Recognition of a Ponticaulis profundi cadherin-like domain by a minibinder

A phenylalanine in a loop provided the only aromatic ring in a site otherwise rich in threonine, aspartate and small residues. The site belonged to a cadherin-like domain-containing protein from Ponticaulis profundi, and its partner was a 63-residue minibinder. All structures here were modelled rather than measured, and every effect on binding is a prediction drawn from them.

Target sequence, possibly one domain of the protein: APVAVADSYAVDEDGTLTVNATNGVLANDTDVEGDTLTASLVTDVSNGTLTFNADGSFTYTPDANFNGTDSFTYRVNDGNTVTVTLNVGAVNDAPTAVADGFTVSEDSGATTLDVLANDFDTEGDAITITSVTQPLGGTVTITNGGTDVSFTPDADFNGTTSFTYTVNGGDTATVMLTVTPVNDAPVGTDGS

Starting binder: DRFTQKMNISIERDEDGKVKEASLSMESTLDVKDPGMKKIMEAKFKANQKSMEKLFDESIKAQ

The predicted pose of the binder on its target:
Amino acid sequence: APVAVADSYAVDEDGTLTVNATNGVLANDTDVEGDTLTASLVTDVSNGTLTFNADGSFTYTPDANFNGTDSFTYRVNDGNTVTVTLNVGAVNDAPTAVADGFTVSEDSGATTLDVLANDFDTEGDAITITSVTQPLGGTVTITNGGTDVSFTPDADFNGTTSFTYTVNGGDTATVMLTVTPVNDAPVGTDGS
Amino acid sequence: DRFTQKMNISIERDEDGKVKEASLSMESTLDVKDPGMKKIMEAKFKANQKSMEKLFDESIKAQ
Repeated sequence: APVAVADSYAVDEDGTLTVNATNGVLANDTDVEGDTLTASLVTDVSNGTLTFNADGSFTYTPDANFNGTDSFTYRVNDGNTVTVTLNVGAVNDAPTAVADGFTVSEDSGATTLDVLANDFDTEGDAITITSVTQPLGGTVTITNGGTDVSFTPDADFNGTTSFTYTVNGGDTATVMLTVTPVNDAPVGTDGS
Repeated sequence: DRFTQKMNISIERDEDGKVKEASLSMESTLDVKDPGMKKIMEAKFKANQKSMEKLFDESIKAQ
């Protein structure tokens, strides 16, 4: 007889979990006789919408505003019933990074940019910068323990450039930088 | 809930370093359960978009 093995899956409360047959409930199941394995739903989920297929694939969407644990049970052929656990995580516990813009002069040296000022976390959790990209025309470093960045323009650069930063949780934002000339720049631009 | 606002900047320069073409685009996603929160975040993203568009326009015109 087929042997079913319990599985656990995770999805964000705003997401849809799609599990194909290769990664589905039959992926861990065995039958020493080599029979074709067919999965059937026994007990439906309680806090979402489940579409369960005989090949062991399924799609699950949590109900609006639900987070926590949901479950369904299935059976392989005439075998035992197995419980699948669906861990529905609250989303947006992670911070949101929001685009910013700053203006510096070409001879300003290192300027601290408060890129987190317009960022937010709906739970009020701390926001930190985990990485930055490098713009054309200058150098960006993470400063103040991950709460600011420092931008230093290259000596002959003026104009518009940009970089991105990443906050904890993985969200990213683009920062627009305007570097204004102070003296007659080599490219003949003034800041009028 | 999902709150994103992404900004893309494209600046094309001629051989003298002068701006030939410039564009800014912004995209927002607000998948929010609470209607009050959705309204607040829509206002924040719209205000930020307006601010970025103004800054971009001023920056390009100065070049």

The first strand of the binder ran along the target, with backbone hydrogen bonds from F3 to target T96 and from M7 to target T174, and a salt bridge from K6 to target D171. The target's loop phenylalanine, F120, met binder F3, M41 and F45. Farther along, target M176 lay against binder M7, I9, L24, M52 and F56, while the end of the binder's helix reached target T160 and T178. Each mutant was made from the best design so far, called the parent.

1. I11V/K18L/Q63N left the binder's predicted hold on the target looser than the parent's. In the first strand, I11 had rested against target T160, a contact that the shorter valine did not maintain. At the C-terminus, asparagine stayed against target G159 and bonded to its backbone, but gave up the glutamine's hydrogen bond to T160. Loop position 18 had no lasting contact in either form. Withdrawal from T160 was a plausible cause.

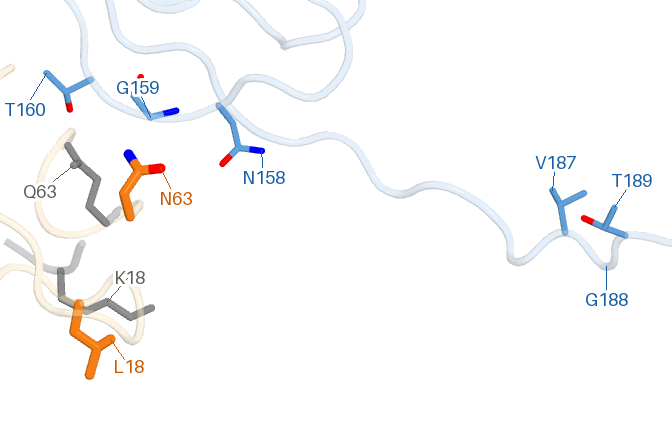
Q63N and K18L with target N158, G159 and T160, showing old side chains in gray, new ones in orange and target residues in blue. Throughout, dashed lines are the polar contacts of just the one model drawn; the text follows the consensus of the predictions, so the two can differ.

2. N48V/M52A/F56V sharply lowered the computed affinity. In the parent's helix, N48 had hydrogen-bonded to the backbone of target A99, M52 had covered target D100, G101 and M176, and F56 had also leaned on M176. The replacements removed an amide and much nonpolar surface together. The mutant could not be placed reliably on the target, and the loss could not be divided among them.

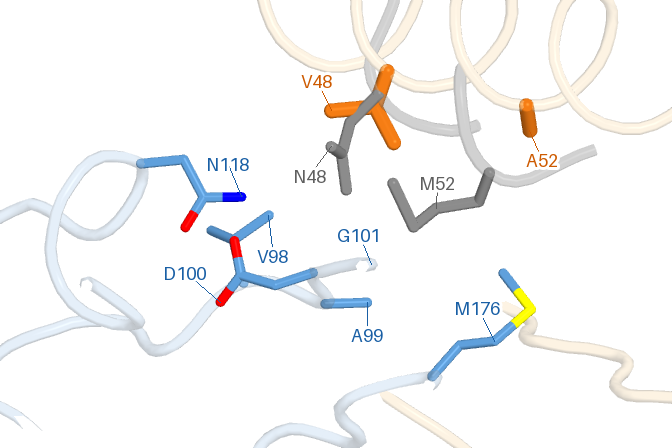
M52A and N48V, laid onto the parent's pose, near target A99, D100, G101 and M176.

3. With K18L/L55I/F56V, the complex was predicted to form far less readily. Helix residues L55 and F56 had contacted target G101 and M176, respectively, whereas K18 had no steady partner. No dependable bound arrangement emerged. Isoleucine and valine branch close to the backbone and suit a helix less well than leucine, so both the packing and the helix may have suffered.

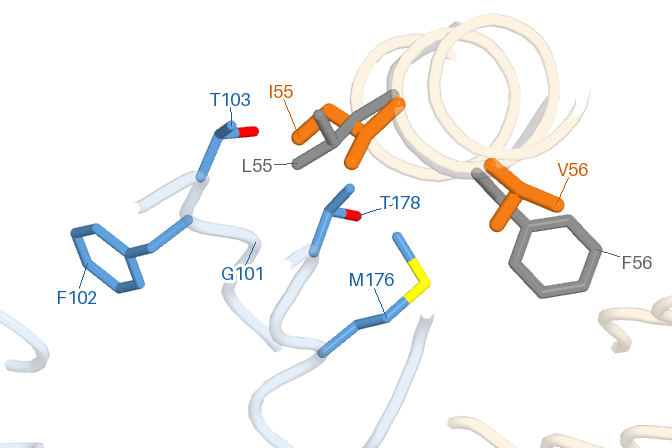
L55I and F56V beside target G101, M176 and T178.

4. F3I/S28N tightened the modelled hold, and this mutant became the parent. In the first strand, isoleucine preserved the backbone hydrogen bond to target T96 and the contact with F120, though not that with T122. Binder K44 also settled against F120, while binder D1 came near the like-charged target D93. Position 28, in the second strand, made no steady contact. Isoleucine's preference for strands may have helped, but neither replacement was tested alone.

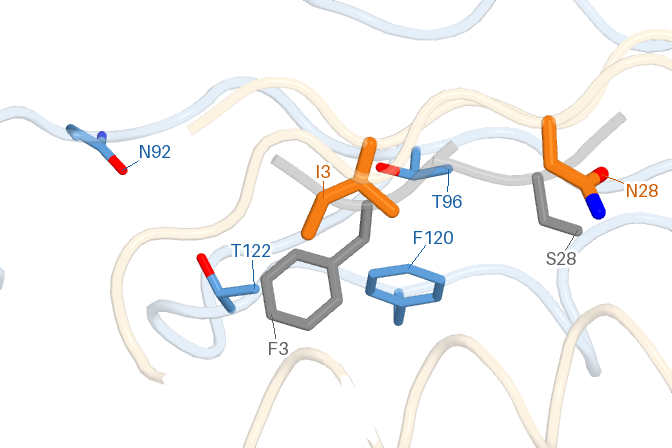
F3I and S28N with target T96, F120 and T122.

5. The effect of D1A/D34E/F45Q was a steep fall in predicted affinity. Alanine removed the N-terminal carboxylate that had faced target D93, and loop residue 34 had shown no lasting contact. F45, however, had laid its ring against target F120, for which a polar amide is a poor partner. That replacement seemed the likeliest cause, although no trustworthy model of the complex was obtained.

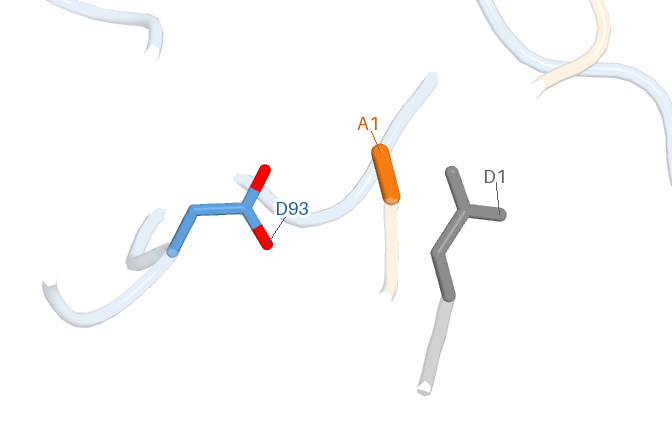
D1A next to target D93.

6. When the binder carried I11H/I60H/Q63S, its complex was expected to form less readily. Both histidines lay against target T160, which I11 had contacted and helix residue I60 had only grazed. Serine lost the terminal glutamine's contacts with target G159 and T160. The binder also shifted, separating its S59 from target T160, K44 from target F120 and K33 from target D14. The rings apparently did not make up for these losses.

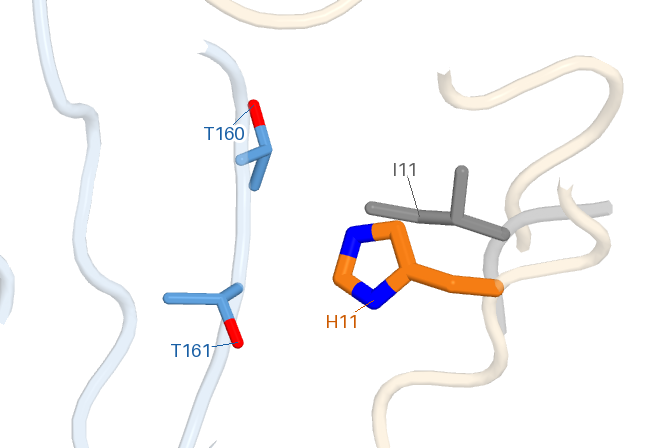
I11H beside target T160 and T161.

7. N48M/I60L left the predicted grip much looser. Methionine could not supply the side-chain hydrogen bond that N48 had made to the backbone of target A99, while I60 had merely brushed target T160. The mutant's position on the target was uncertain. As in mutant 2, loss of the asparagine accompanied a large decline, which suggested, without isolating, a need for a polar group there.

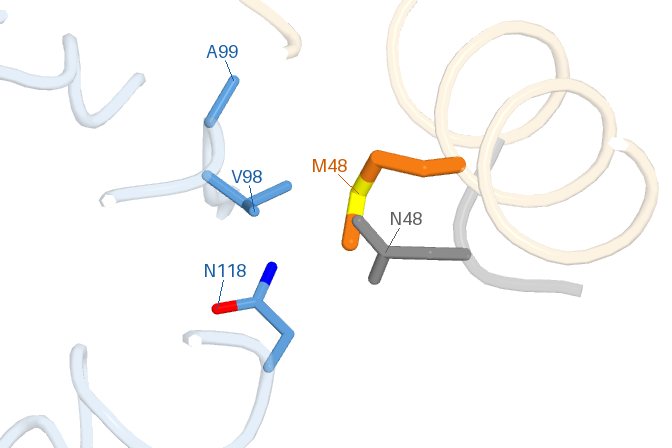
N48M near target V98, A99 and N118.

8. M52F/L55A/Q63L greatly reduced the expected affinity. A rigid ring replaced the flexible methionine over target D100 and G101, alanine cut back the leucine that had reached G101 and M176, and the new terminal side chain could not hydrogen-bond to target T160. Any of these might have mattered, and no credible bound structure was available to distinguish them.

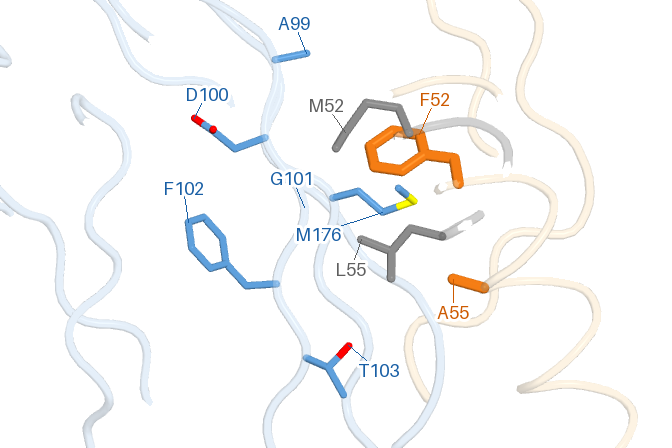
M52F and L55A, superimposed on the parent's pose, with target D100, G101 and M176.

9. After M41L, the complex was predicted to form more readily, and the replacement was carried forward. Both side chains reached from the helix to target F120. With leucine present, binder K44 gained a hydrogen bond to the backbone of target N118, although binder K33 lost its salt bridge to target D14. Leucine has fewer rotatable bonds than methionine and may have offered the ring a better-ordered surface.

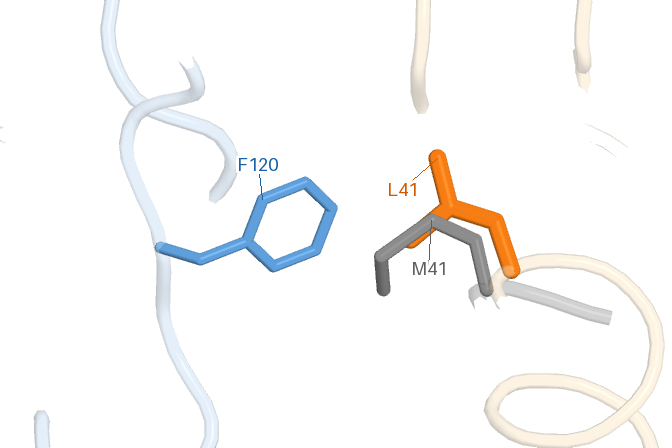
M41L against target F120.

10. D1Q/D31E/S51W made the computed hold tighter, giving a new parent. Where D1 had set one negative charge near another, the neutral glutamine lay against target D93 and hydrogen-bonded to it and to target T122. In the helix, tryptophan reached target D100, which serine had not engaged. Position 31, in the second strand, remained without a steady partner. Relief of repulsion and added packing were both reasonable explanations.

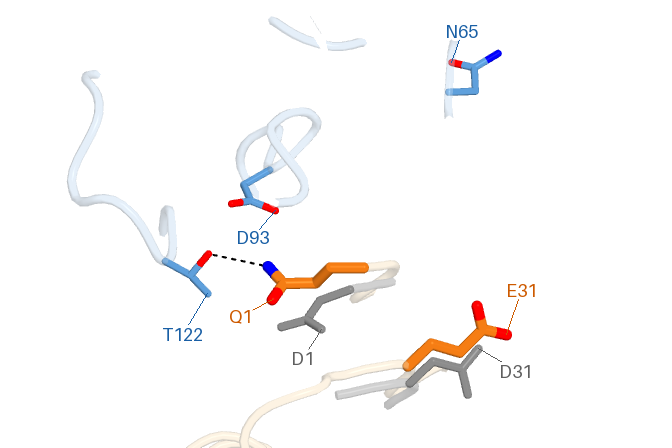
D1Q and D31E with target N65, D93 and T122.

11. Q5A/P35K/K50E lowered the predicted affinity. Q5, in the first strand, had skimmed target A97, V98 and A99, and alanine kept only faint contact with A97 and A99. Helix positions 35 and 50 engaged the target neither before nor after. The contacts offered little explanation.

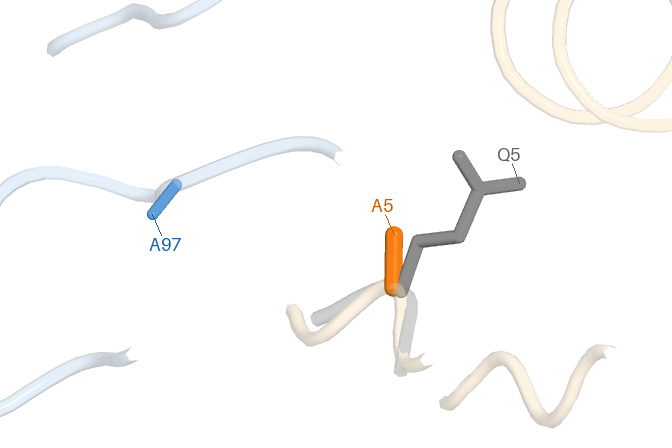
Q5A near target A97, with the parent laid onto the mutant's pose.

12. With R13A/F45L, the complex was expected to form about as readily as before, and the parent was retained. Alanine removed a marginal contact between the first strand and target T160. Leucine only grazed target V98 and F120, and binder K44 lost its bond to target N118. Possibly in compensation, binder N48 bonded to N118, and binder Q5 and M52 engaged target A99. A ring at position 45 thus appeared dispensable in this setting.

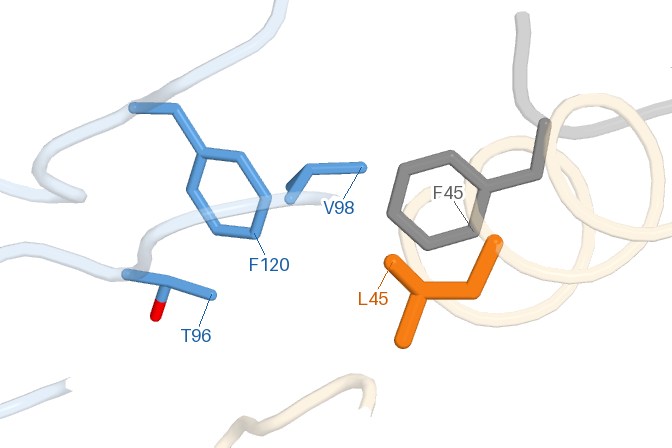
F45L with target T96, V98 and F120.

13. F56L alone left the modelled hold far looser. Leucine still touched target M176 and added T160, while binder I11 reached target T161 and binder R13 reached target L136 and F157. At the other end, however, binder Q1 and K44 lost their hydrogen bonds to target D93 and N118, and binder I3 its packing against T96. The larger, flat ring may have seated the binder so that both ends could engage.

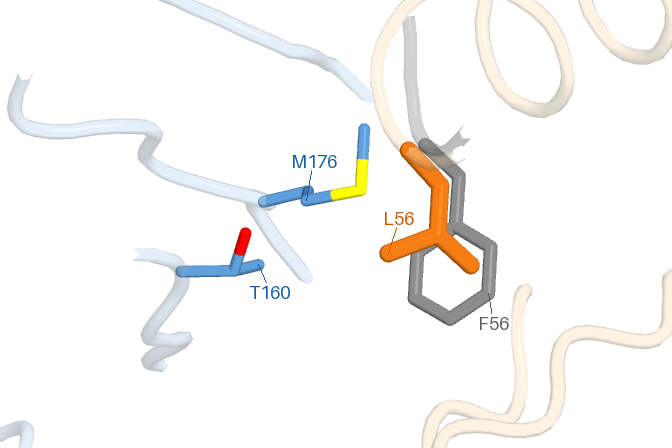
F56L beside target T160 and M176.

14. On its own, Q5A reduced the computed affinity. Light contact with target A97, V98 and A99 dwindled to A97 alone. This replacement could therefore have accounted for the decline of mutant 11, although such faint contacts left the glutamine's role unclear.

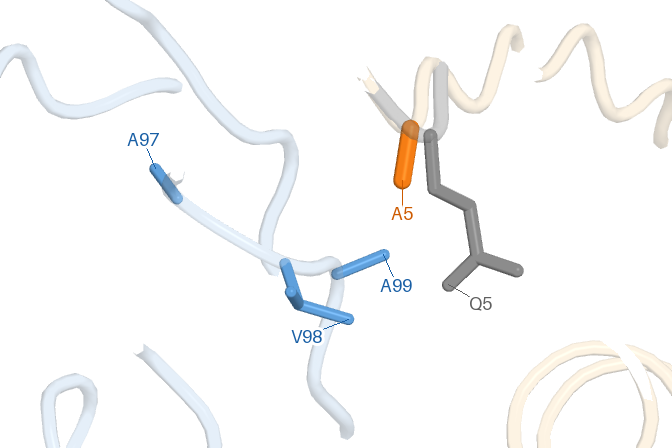
Q5A alongside target A97, V98 and A99.

15. Once the binder underwent Q5A/S25T/M52L, its complex was predicted to form less readily. Here A5 lay against target V98 and formed a backbone hydrogen bond with A99. Leucine at 52 kept target D100 but exchanged G101 and M176 for A99, while second-strand position 25 stayed out of steady contact. Binder M7 gained packing on target V175 and M176, but hydrogen bonds from binder I3 to target T96 and from K6 to target T172 were lost. Local gains seemed to come at the expense of the rest of the strand.

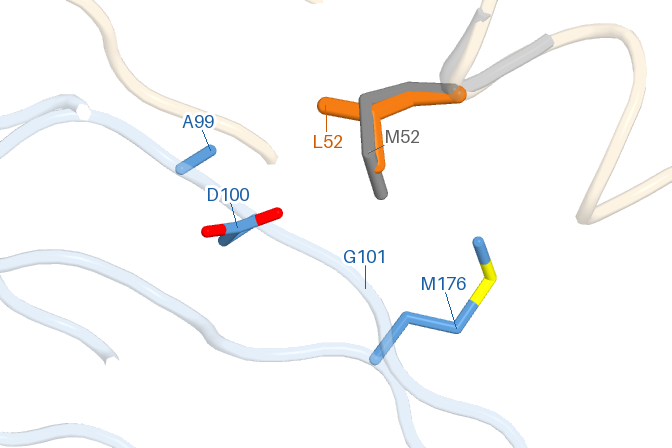
M52L among target A99, D100, G101 and M176.

16. L41A loosened the predicted hold severely. Leucine had rested on target F120, and with only a methyl group in its place the binder had no well-defined position on the target. Together with mutant 9, this ordered the side chains as leucine, methionine, then alanine, implying that the ring needed a nonpolar partner of adequate reach and suitable shape.

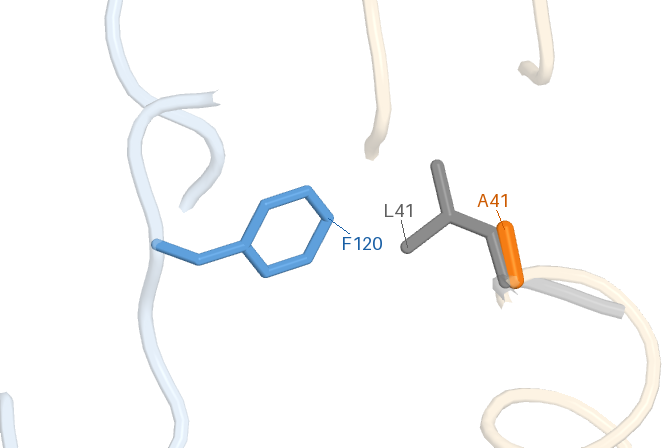
L41A, laid onto the parent's pose, facing target F120.

17. L55R brought a large drop in expected affinity. Arginine preserved the leucine's contacts with target G101 and M176, added F102 and hydrogen-bonded to T103, while binder I3 lost its packing against target T96. These changes did not readily explain so large a decline. One possibility was the cost of partly removing a charged group from water beside a nonpolar patch.

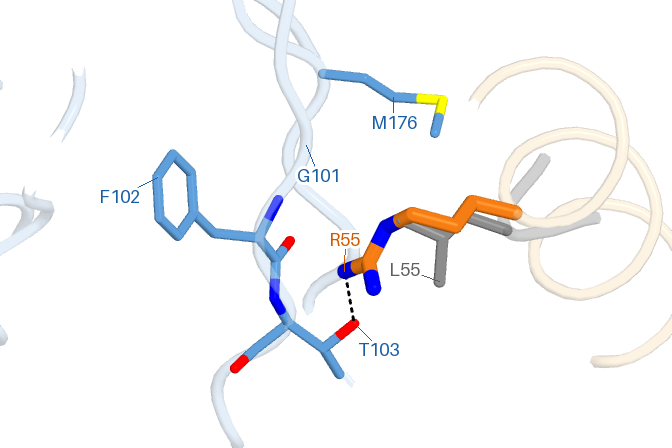
L55R with target G101, F102, T103 and M176.

18. With Q5A/P35K/M52L, the modelled complex formed less readily. As in mutant 15, A5 engaged target V98 and A99, and position 52 traded target G101 and M176 for A99. Position 35 again had no lasting contact. Binder M7 and L24 closed on M176, but hydrogen bonds from binder Q1, I3 and K6 to target D93, T96 and T172 were lost. Since Q5A was unfavorable alone, the effect of M52L remained unresolved.

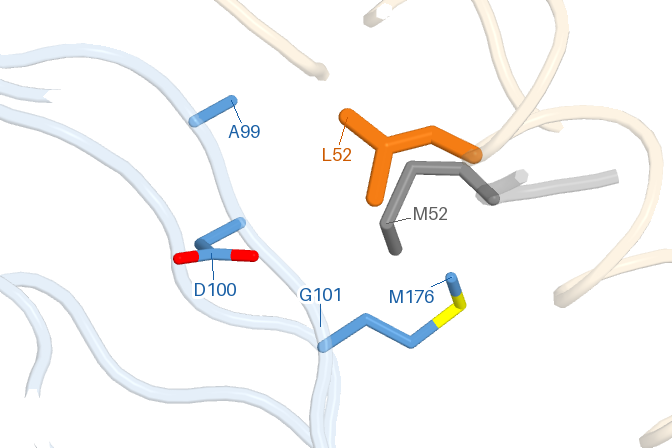
M52L near target A99, D100, G101 and M176.

The best design was mutant 10, which carried D1Q/F3I/S28N/D31E/M41L/S51W and was predicted to bind far better than the starting binder.

Final binder: QRITQKMNISIERDEDGKVKEASLSMENTLEVKDPGMKKILEAKFKANQKWMEKLFDESIKAQ

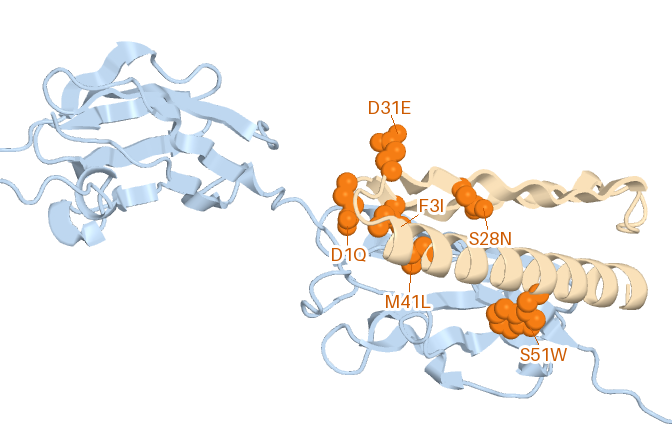
The final complex, with the target in pale blue, the binder in pale orange and side chains that differ from the start as orange spheres.

The predictions favored a binder that covered target F120 and M176 with well-fitted nonpolar side chains. Single replacements gave the clearest support to binder L41 at F120, to L55 and F56 at M176, and to glutamine over alanine at position 5. Combined replacements suggested isoleucine at 3, a nonpolar residue at 45, methionine at 52, tryptophan at 51 and a neutral hydrogen-bonding residue at 1, opposite target D93. The favored designs also kept the first strand's backbone bonds, binder K6 paired with target D171, N48 bonded to target A99, and I11 and Q63 within reach of target T160. The predictions argued against shrinking binder residues 41 or 56, placing arginine at 55, or accepting new local contacts at the cost of those spread along the interface.